Q: Which surface of the target does the binder cover? The target is a DUF7683 domain-containing protein from Pseudomonas, possibly just one domain of it, and the binder is a nanobody.

Target sequence: MKYIIEAFDKKTEFLAFKVNLPDGYDSQLAQIMKWTLLPRGGEGYNMTMDQIAAIEVIAGRPFYDDAHIFQITSKA

Starting nanobody: QVQLVESGGGLVQAGGSLRLSCAASGSGFIIEFVGWYRQAPGKQRDFLAVILRGGSTVYADSVKGRFTISRDNAKNTAYLQMNSLKVEDTAVYYCAAIAIGLERKFYWGQGTQVTVSS

Predicted complex (target, then binder):
Amino acid sequence: MKYIIEAFDKKTEFLAFKVNLPDGYDSQLAQIMKWTLLPRGGEGYNMTMDQIAAIEVIAGRPFYDDAHIFQITSKA
Amino acid sequence: QVQLVESGGGLVQAGGSLRLSCAASGSGFIIEFVGWYRQAPGKQRDFLAVILRGGSTVYADSVKGRFTISRDNAKNTAYLQMNSLKVEDTAVYYCAAIAIGLERKFYWGQGTQVTVSS
């Protein structure tokens, strides 16, 4: 499963940018997001500030800013 | 300004243990999220572990059960206890942190070498 961070502009509500997450962290992402079932694809999930920070650490790169709303989604 | 300094690396025999430290220094900040990574020669930098604000931990599958991340907030320091070390654990180990103060920033340490001999 590929996981993608989608950033939506708070003012326009349009998708502004995406961040591809590294492969191989399905179980770690499920732990952070508290998913009891792995996503099947296409679902978007809102994230808390703590979840965003944990995912930035897993990815090894920052992406957060306060101008956007961030969701994690998946793609088969 | 935050500075992260790793220490505790070195040479160890397979089956041995090491404890790495990641000390944070600077004023006006709180370390909220600390992670550990490693990079072996010719490989990409790999995530190992992260400790969350509330103390929850997440581990990469390759180290789960052998490595333990912890933190001491009074010392602004995080630790990685590495047990049952294997030759394939040989790498440069890095810490990274998100510090929250006047602005939210992501910081990398300089790295510390761990070499596991057979």

A: It covers two helical stretches, one carrying Gln28 and Gln31, the other Asp50, Ala53, Ala54, Glu56 and Val57, plus nearby loop residues such as Pro62 and Tyr64. The nanobody uses all three CDR loops and framework residues, including Tyr37 and Phe47. Numbering is sequential along each chain, not by an antibody scheme. All structures and binding changes here are computed, not measured.

Q: What does Phe106→Val in the nanobody's CDR3 do?

A: Predicted affinity falls sharply. Phe106 lies against the target's Glu56, Val57 and Pro62, and with valine the model finds no reliable binding arrangement. Valine is hydrophobic too, but probably too short to span that patch.

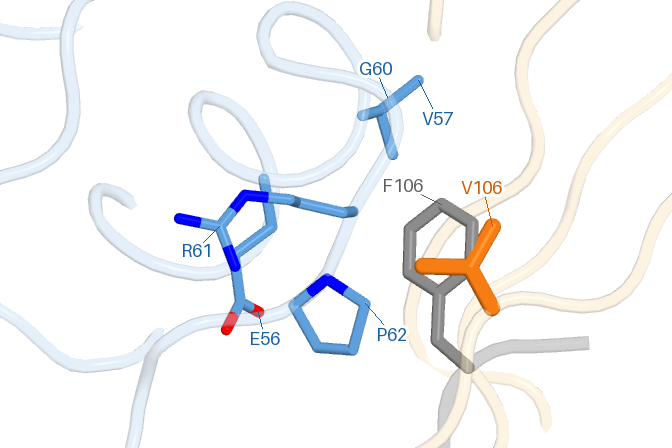
Phe106→Val near the target's Glu56, Val57 and Pro62, with the old side chain gray, the new one orange and target residues blue. The close-ups each come from a single predicted structure, whose polar contacts are dashed; the text follows the consensus of the predictions, so the two can differ.

Q: And Arg104→Leu, in the same loop?

A: It is predicted to impair binding severely. Arg104 forms a salt bridge with the target's Glu56 and rests against Tyr64. Leucine has neither the charge nor the reach, which may be why this candidate cannot be placed with confidence.

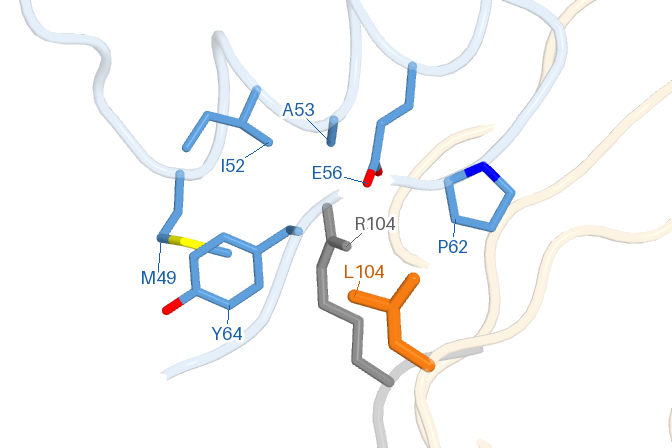
Arg104→Leu, with the target's Glu56, Pro62 and Tyr64.

Q: What about Phe33→Lys in CDR1 together with Phe106→Asp?

A: The modelled interaction gets much weaker, and no dependable complex emerges. Phe33 normally covers the target's Asp50 and Ala53, so two contacting rings give way to charges. Either mutation could be responsible.

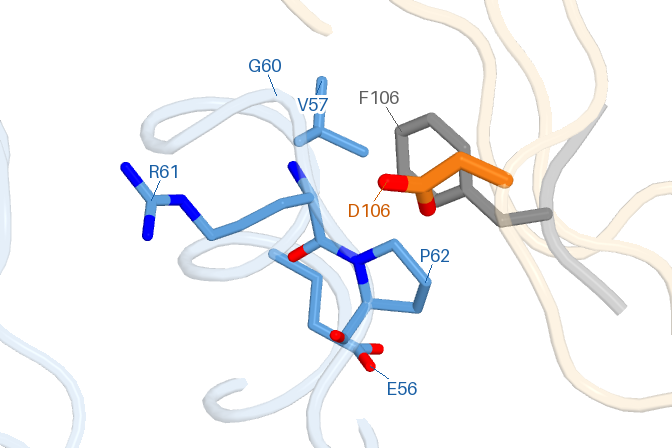
Phe106→Asp, with the candidate laid onto the earlier design's pose, near the target's Glu56, Val57 and Pro62.

Q: How does Val58→Pro in CDR2 fare?

A: It is predicted to destabilize the complex greatly, leaving its geometry uncertain. Val58 touches the target's Gln28 and Gln31, and its neighbours Thr57 and Tyr59 make backbone hydrogen bonds to those glutamines. Proline restricts the backbone and could distort this stretch.

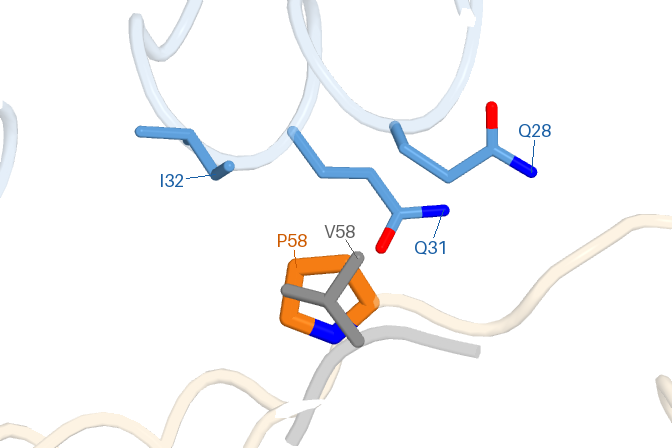
Val58→Pro beside the target's Gln28, Gln31 and Ile32.

Q: Suppose Phe33→Arg is combined with Arg53→Leu in CDR2?

A: The pair is predicted to be highly damaging. It removes both Phe33's ring and Arg53's salt bridge to the target's Asp50. The new arginine might conceivably replace that bridge, but no credible pose appears, and the two effects cannot be separated.

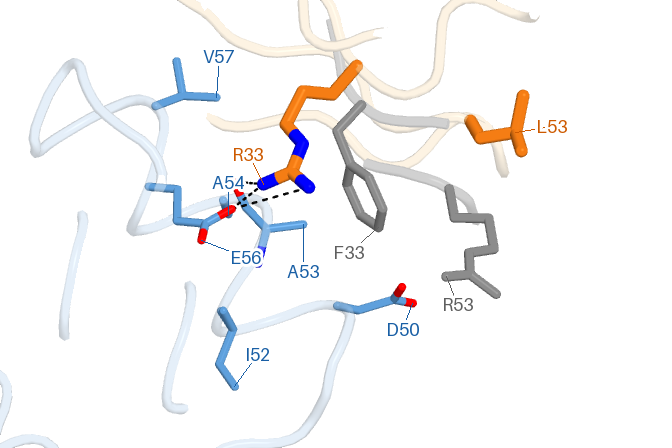
Phe33→Arg and Arg53→Leu, with the target's Asp50, Ala53 and Ala54.

Q: What happens with Ile98→Thr in CDR3?

A: Predicted affinity falls, though less steeply. Ile98 sits against the target's Ala53 and Glu56, whereas the smaller, more polar threonine makes no lasting contact. The nanobody's Phe106 picks up the target's Arg61, but its Trp108 loses Gly60. Position 98 seems to need nonpolar bulk.

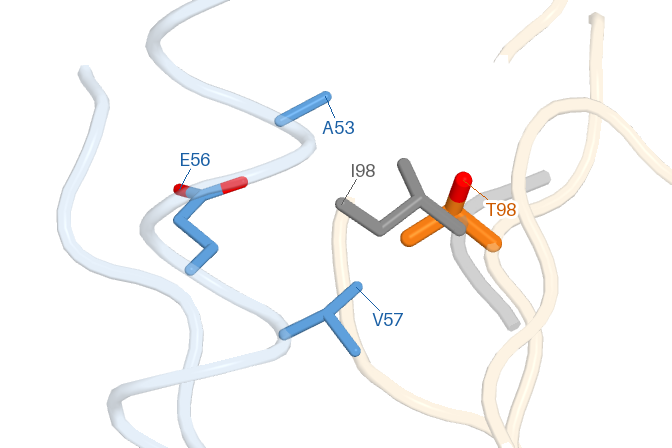
Ile98→Thr near the target's Ala53, Glu56 and Val57.

Q: And Leu52→Val in CDR2 with Ile98→Leu?

A: Together they are predicted to impair binding heavily. Leu52 meets the target's Ala54, and Ile98 the adjacent Ala53. Both replacements stay hydrophobic, yet the model cannot settle on a complex, suggesting that shape matters at one or both positions.

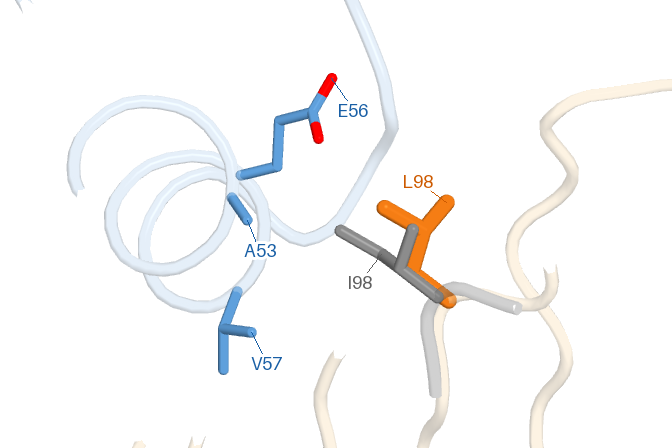
Ile98→Leu, with the target's Ala53, Glu56 and Val57.

Q: What does Phe106→Ser give?

A: A far weaker modelled interaction, with no trustworthy placement. A small polar serine would leave the target's Val57 and Pro62 largely uncovered. As with valine, losing the broad ring is the likely cause.

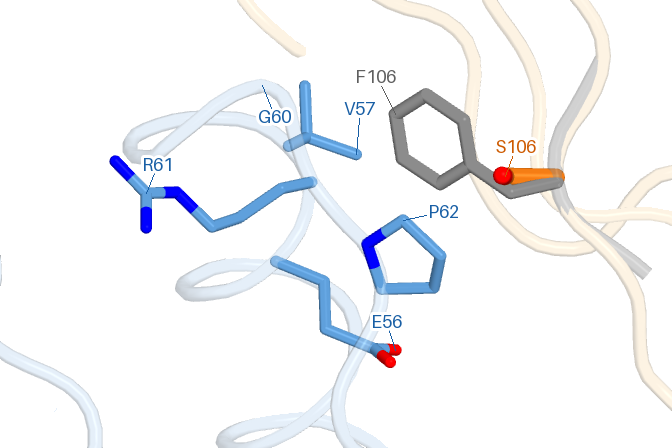
Phe106→Ser, with the candidate laid onto the earlier design's pose, beside the target's Glu56, Val57 and Pro62.

Q: What about Phe33→Asn by itself?

A: Predicted affinity drops steeply, and the binding mode becomes unclear. Phe33's contact with the target's Asp50 and Ala53 is nonpolar in character. An amide probably suits the alanine's methyl group poorly and is costly to remove from water.

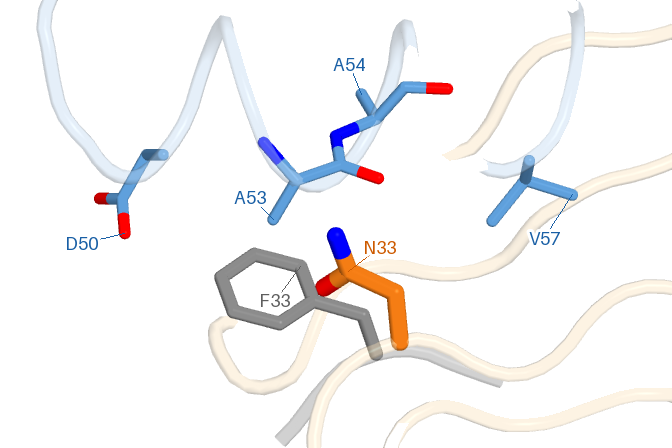
Phe33→Asn near the target's Asp50, Ala53 and Ala54.

Q: And Phe106→Asp alone?

A: It is predicted to be very damaging even without a change at 33, and yields no convincing complex. Besides removing the ring from the target's Val57 and Pro62, it would put a negative charge near Glu56, which may add repulsion.

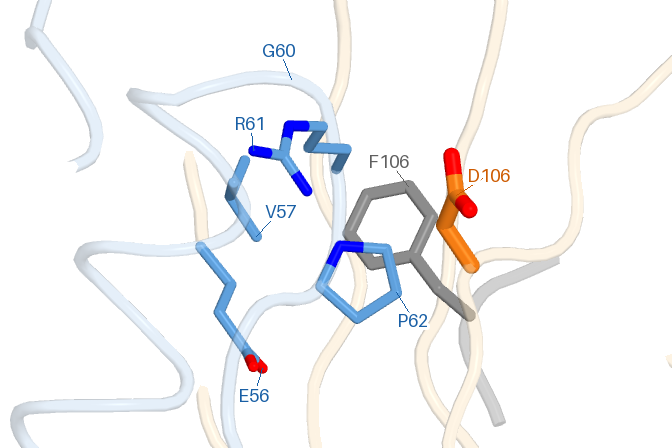
Phe106→Asp beside the target's Glu56, Val57 and Pro62.

Q: How does Ile98→Leu do alone?

A: This too is predicted to destabilize the complex severely, with no reliable pose. Leucine matches isoleucine in size but branches farther from the backbone. Threonine branches where isoleucine does and costs less, so the fit against the target's Ala53 and Glu56 may depend on that shape.

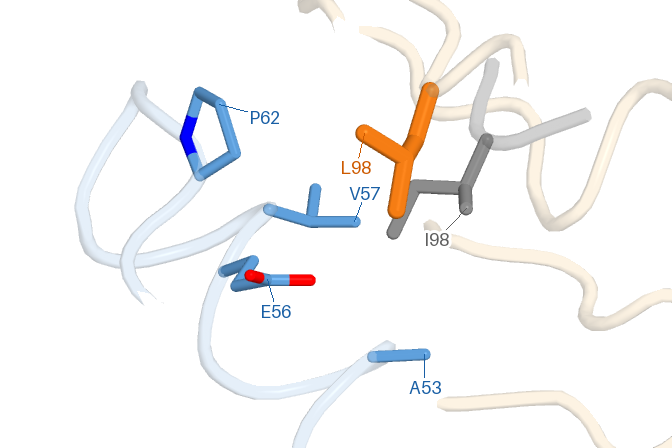
Ile98→Leu near the target's Ala53, Glu56 and Val57.

Q: What follows from Thr57→Leu in CDR2?

A: The modelled interaction weakens greatly, and the nanobody's placement becomes doubtful. Thr57 hydrogen-bonds to the target's Gln31 through its backbone, which leucine could also do, so the contacts don't explain this. A larger side chain might disturb CDR2 itself.

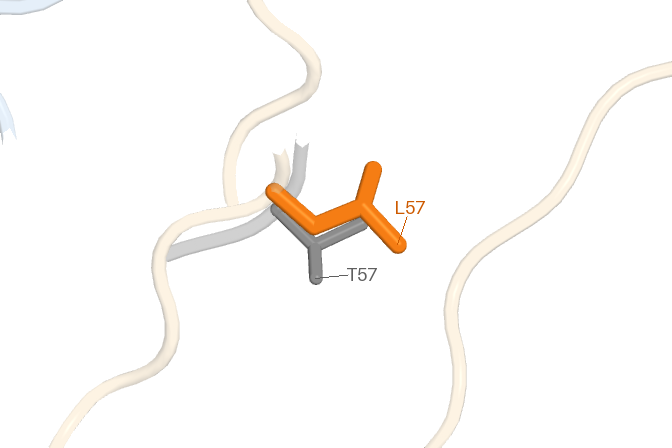
Thr57→Leu, with no target residue close enough to be drawn.

Q: And Phe33→Lys with Val58→Asn?

A: Predicted affinity falls a long way, without a dependable pose. Polar groups replace nonpolar ones facing the target's Asp50 and Ala53 at one site and Gln28 and Gln31 at the other. Neither can be singled out, and the starting nanobody remains the working design.

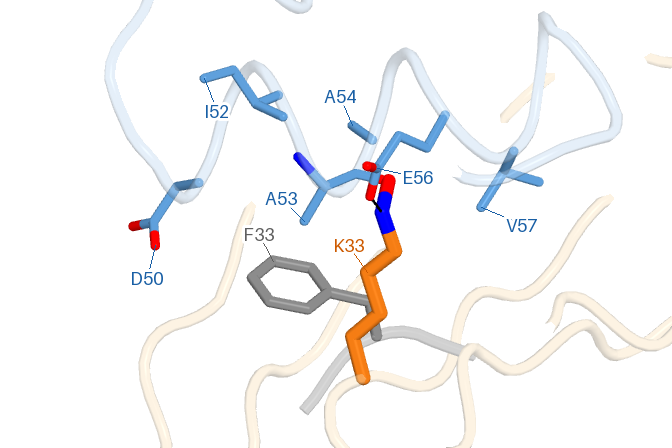
Phe33→Lys, with the target's Asp50, Ala53 and Ala54.

Q: What does Glu32→Leu in CDR1 do?

A: It is predicted to improve binding, and this candidate becomes the working design. Glu32 has no persistent target contact, and leucine only grazes the target's Asp50, while the nanobody's Leu52 loses Ala54. The benefit may come from removing a negative charge near Asp50 more than from new packing.

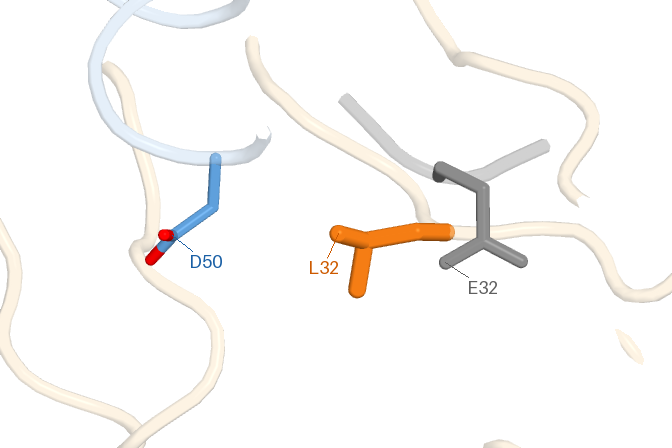
Glu32→Leu beside the target's Asp50.

Q: With Leu32 in place, what about Arg53→Leu?

A: Predicted affinity falls sharply, so Arg53 stays. In this working design it touches the target's Asp50 and makes a backbone hydrogen bond with it, while leucine stays out of contact. The nanobody's Leu52 regains Ala54, but Ile98 loses Ala53. A positive charge plausibly suits this acidic spot.

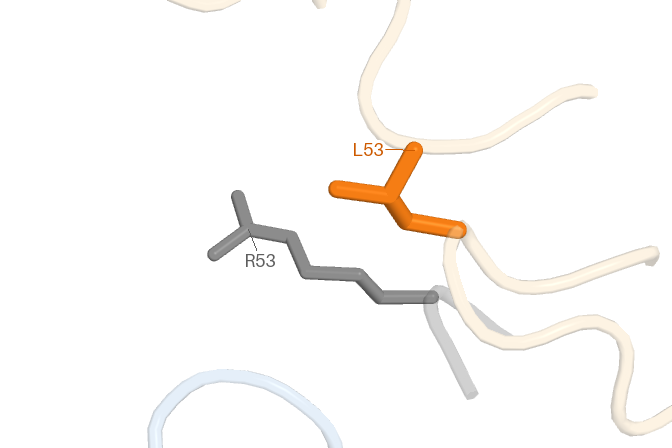
Arg53→Leu, with the old binder laid onto the new pose and no target residue close enough to be drawn.

Q: And Val50→Ala in CDR2 with Arg104→Ile?

A: The combination is predicted to impair binding greatly, and no clear complex forms in the model. Val50 nestles among the target's Ile32, Ala54 and Val57, where alanine would fill less space. Isoleucine at 104 gives up the Glu56 salt bridge, as leucine does, but each mutation's share is unknown.

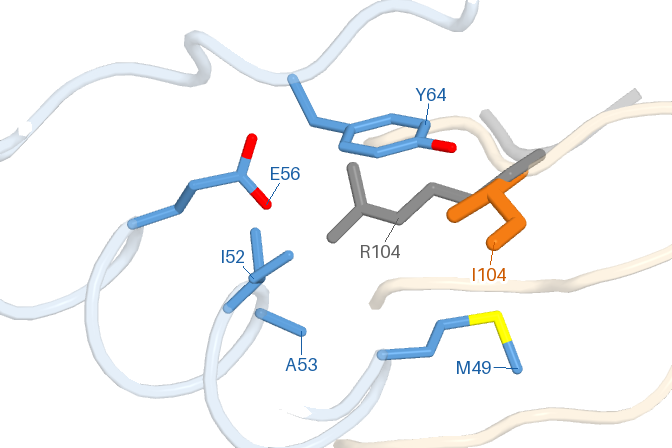
Arg104→Ile, with the candidate laid onto the earlier design's pose, near the target's Glu56 and Tyr64.

Q: What happens with Phe33→Val?

A: The modelled interaction gets stronger, and Val33 joins Leu32 in the working design. With Leu32 present, Phe33 no longer holds a consistent contact, whereas valine fits against the target's Ala53 and Ala54. The nanobody's Leu32 now reaches Ala53 and Leu52 regains Ala54, although Arg53 stops leaning on Asp50. A compact side chain that, unlike asparagine, stays nonpolar may let the loops settle closer to the helix.

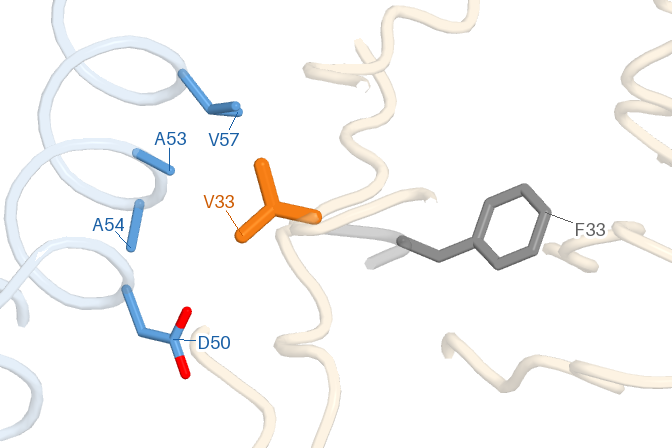
Phe33→Val, with the target's Asp50, Ala53 and Ala54.

Q: How about Gly35→Glu in CDR1?

A: It is predicted to be strongly damaging and is not kept. Gly35 only brushes the target's Val57; glutamate presses against it and hydrogen-bonds to Gln28, but the nanobody shifts. Its Phe47, Leu52 and Ile98 find new contacts, while Leu32 loses Ala53, and Tyr37 loses Gly60 and its hydrogen bond to Val57's backbone. The original arrangement apparently has no room for glutamate.

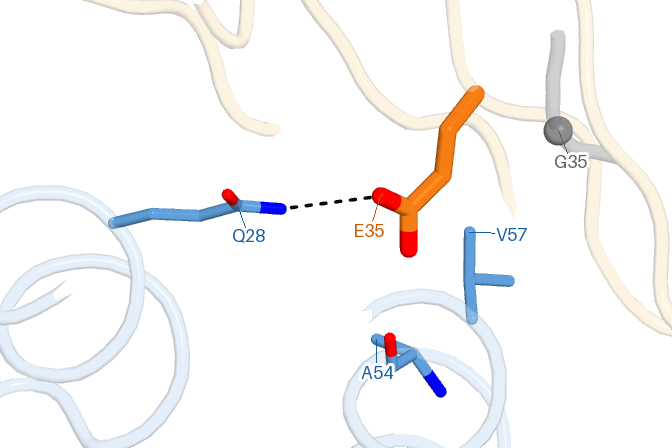
Gly35→Glu near the target's Gln28, Ala54 and Val57.

Q: And Thr57→Ala with Leu102→Pro in CDR3?

A: The pair is predicted to stabilize the complex, and both enter the working design. Ala57 keeps the backbone hydrogen bond to the target's Gln31, and neither residue at 102 maintains a target contact. The nanobody's Val50 gains Ala54 while Val58 loses Ile32. Proline might stiffen CDR3, but the contacts don't explain the gain, and neither mutation can be credited alone.

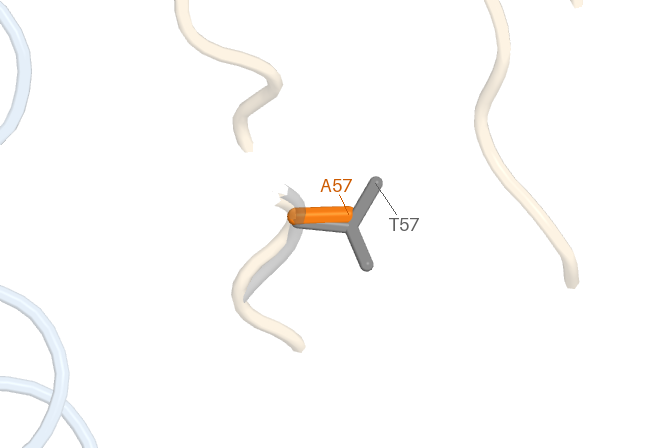
Thr57→Ala, with no target residue close enough to be drawn.

Q: Which design is best overall?

A: The one carrying Glu32→Leu, Phe33→Val, Thr57→Ala and Leu102→Pro. Its predicted binding is far better than the starting nanobody's, and its interface is modelled with confidence.

Final nanobody: QVQLVESGGGLVQAGGSLRLSCAASGSGFIILVVGWYRQAPGKQRDFLAVILRGGSAVYADSVKGRFTISRDNAKNTAYLQMNSLKVEDTAVYYCAAIAIGPERKFYWGQGTQVTVSS

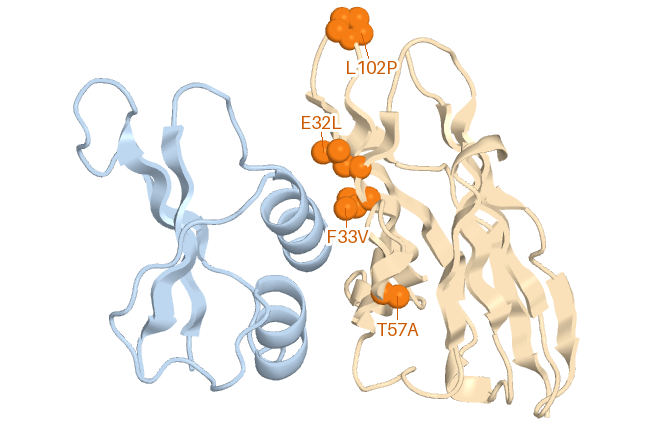
The whole final complex, with the target pale blue, the binder pale orange and the side chains that differ from the start as orange spheres.

Q: So what does this target want from a binder?

A: The predictions favor close nonpolar cover of the target's Ala53, Ala54 and Val57. The nanobody supplies it with Leu32, Val33, Val50, Leu52 and Ile98, supported by framework Phe47 and by Tyr37, which also hydrogen-bonds to Val57's backbone. In CDR3 they favor isoleucine specifically at 98, arginine at 104 to pair with the target's Glu56, and a broad ring at 106 against Pro62. In CDR2 they favor keeping Arg53, although its contact with Asp50 does not persist in the final model. Binder positions 57 to 59 should preserve their backbone hydrogen bonds to the target's Gln31 and Gln28, with a small side chain at 57.

The predictions argue against an acid at binder position 32, a polar residue at 33, glutamate in the tight space at 35, leucine at 57 or 98, proline at 58, and trading away Arg104's charge or Phe106's ring.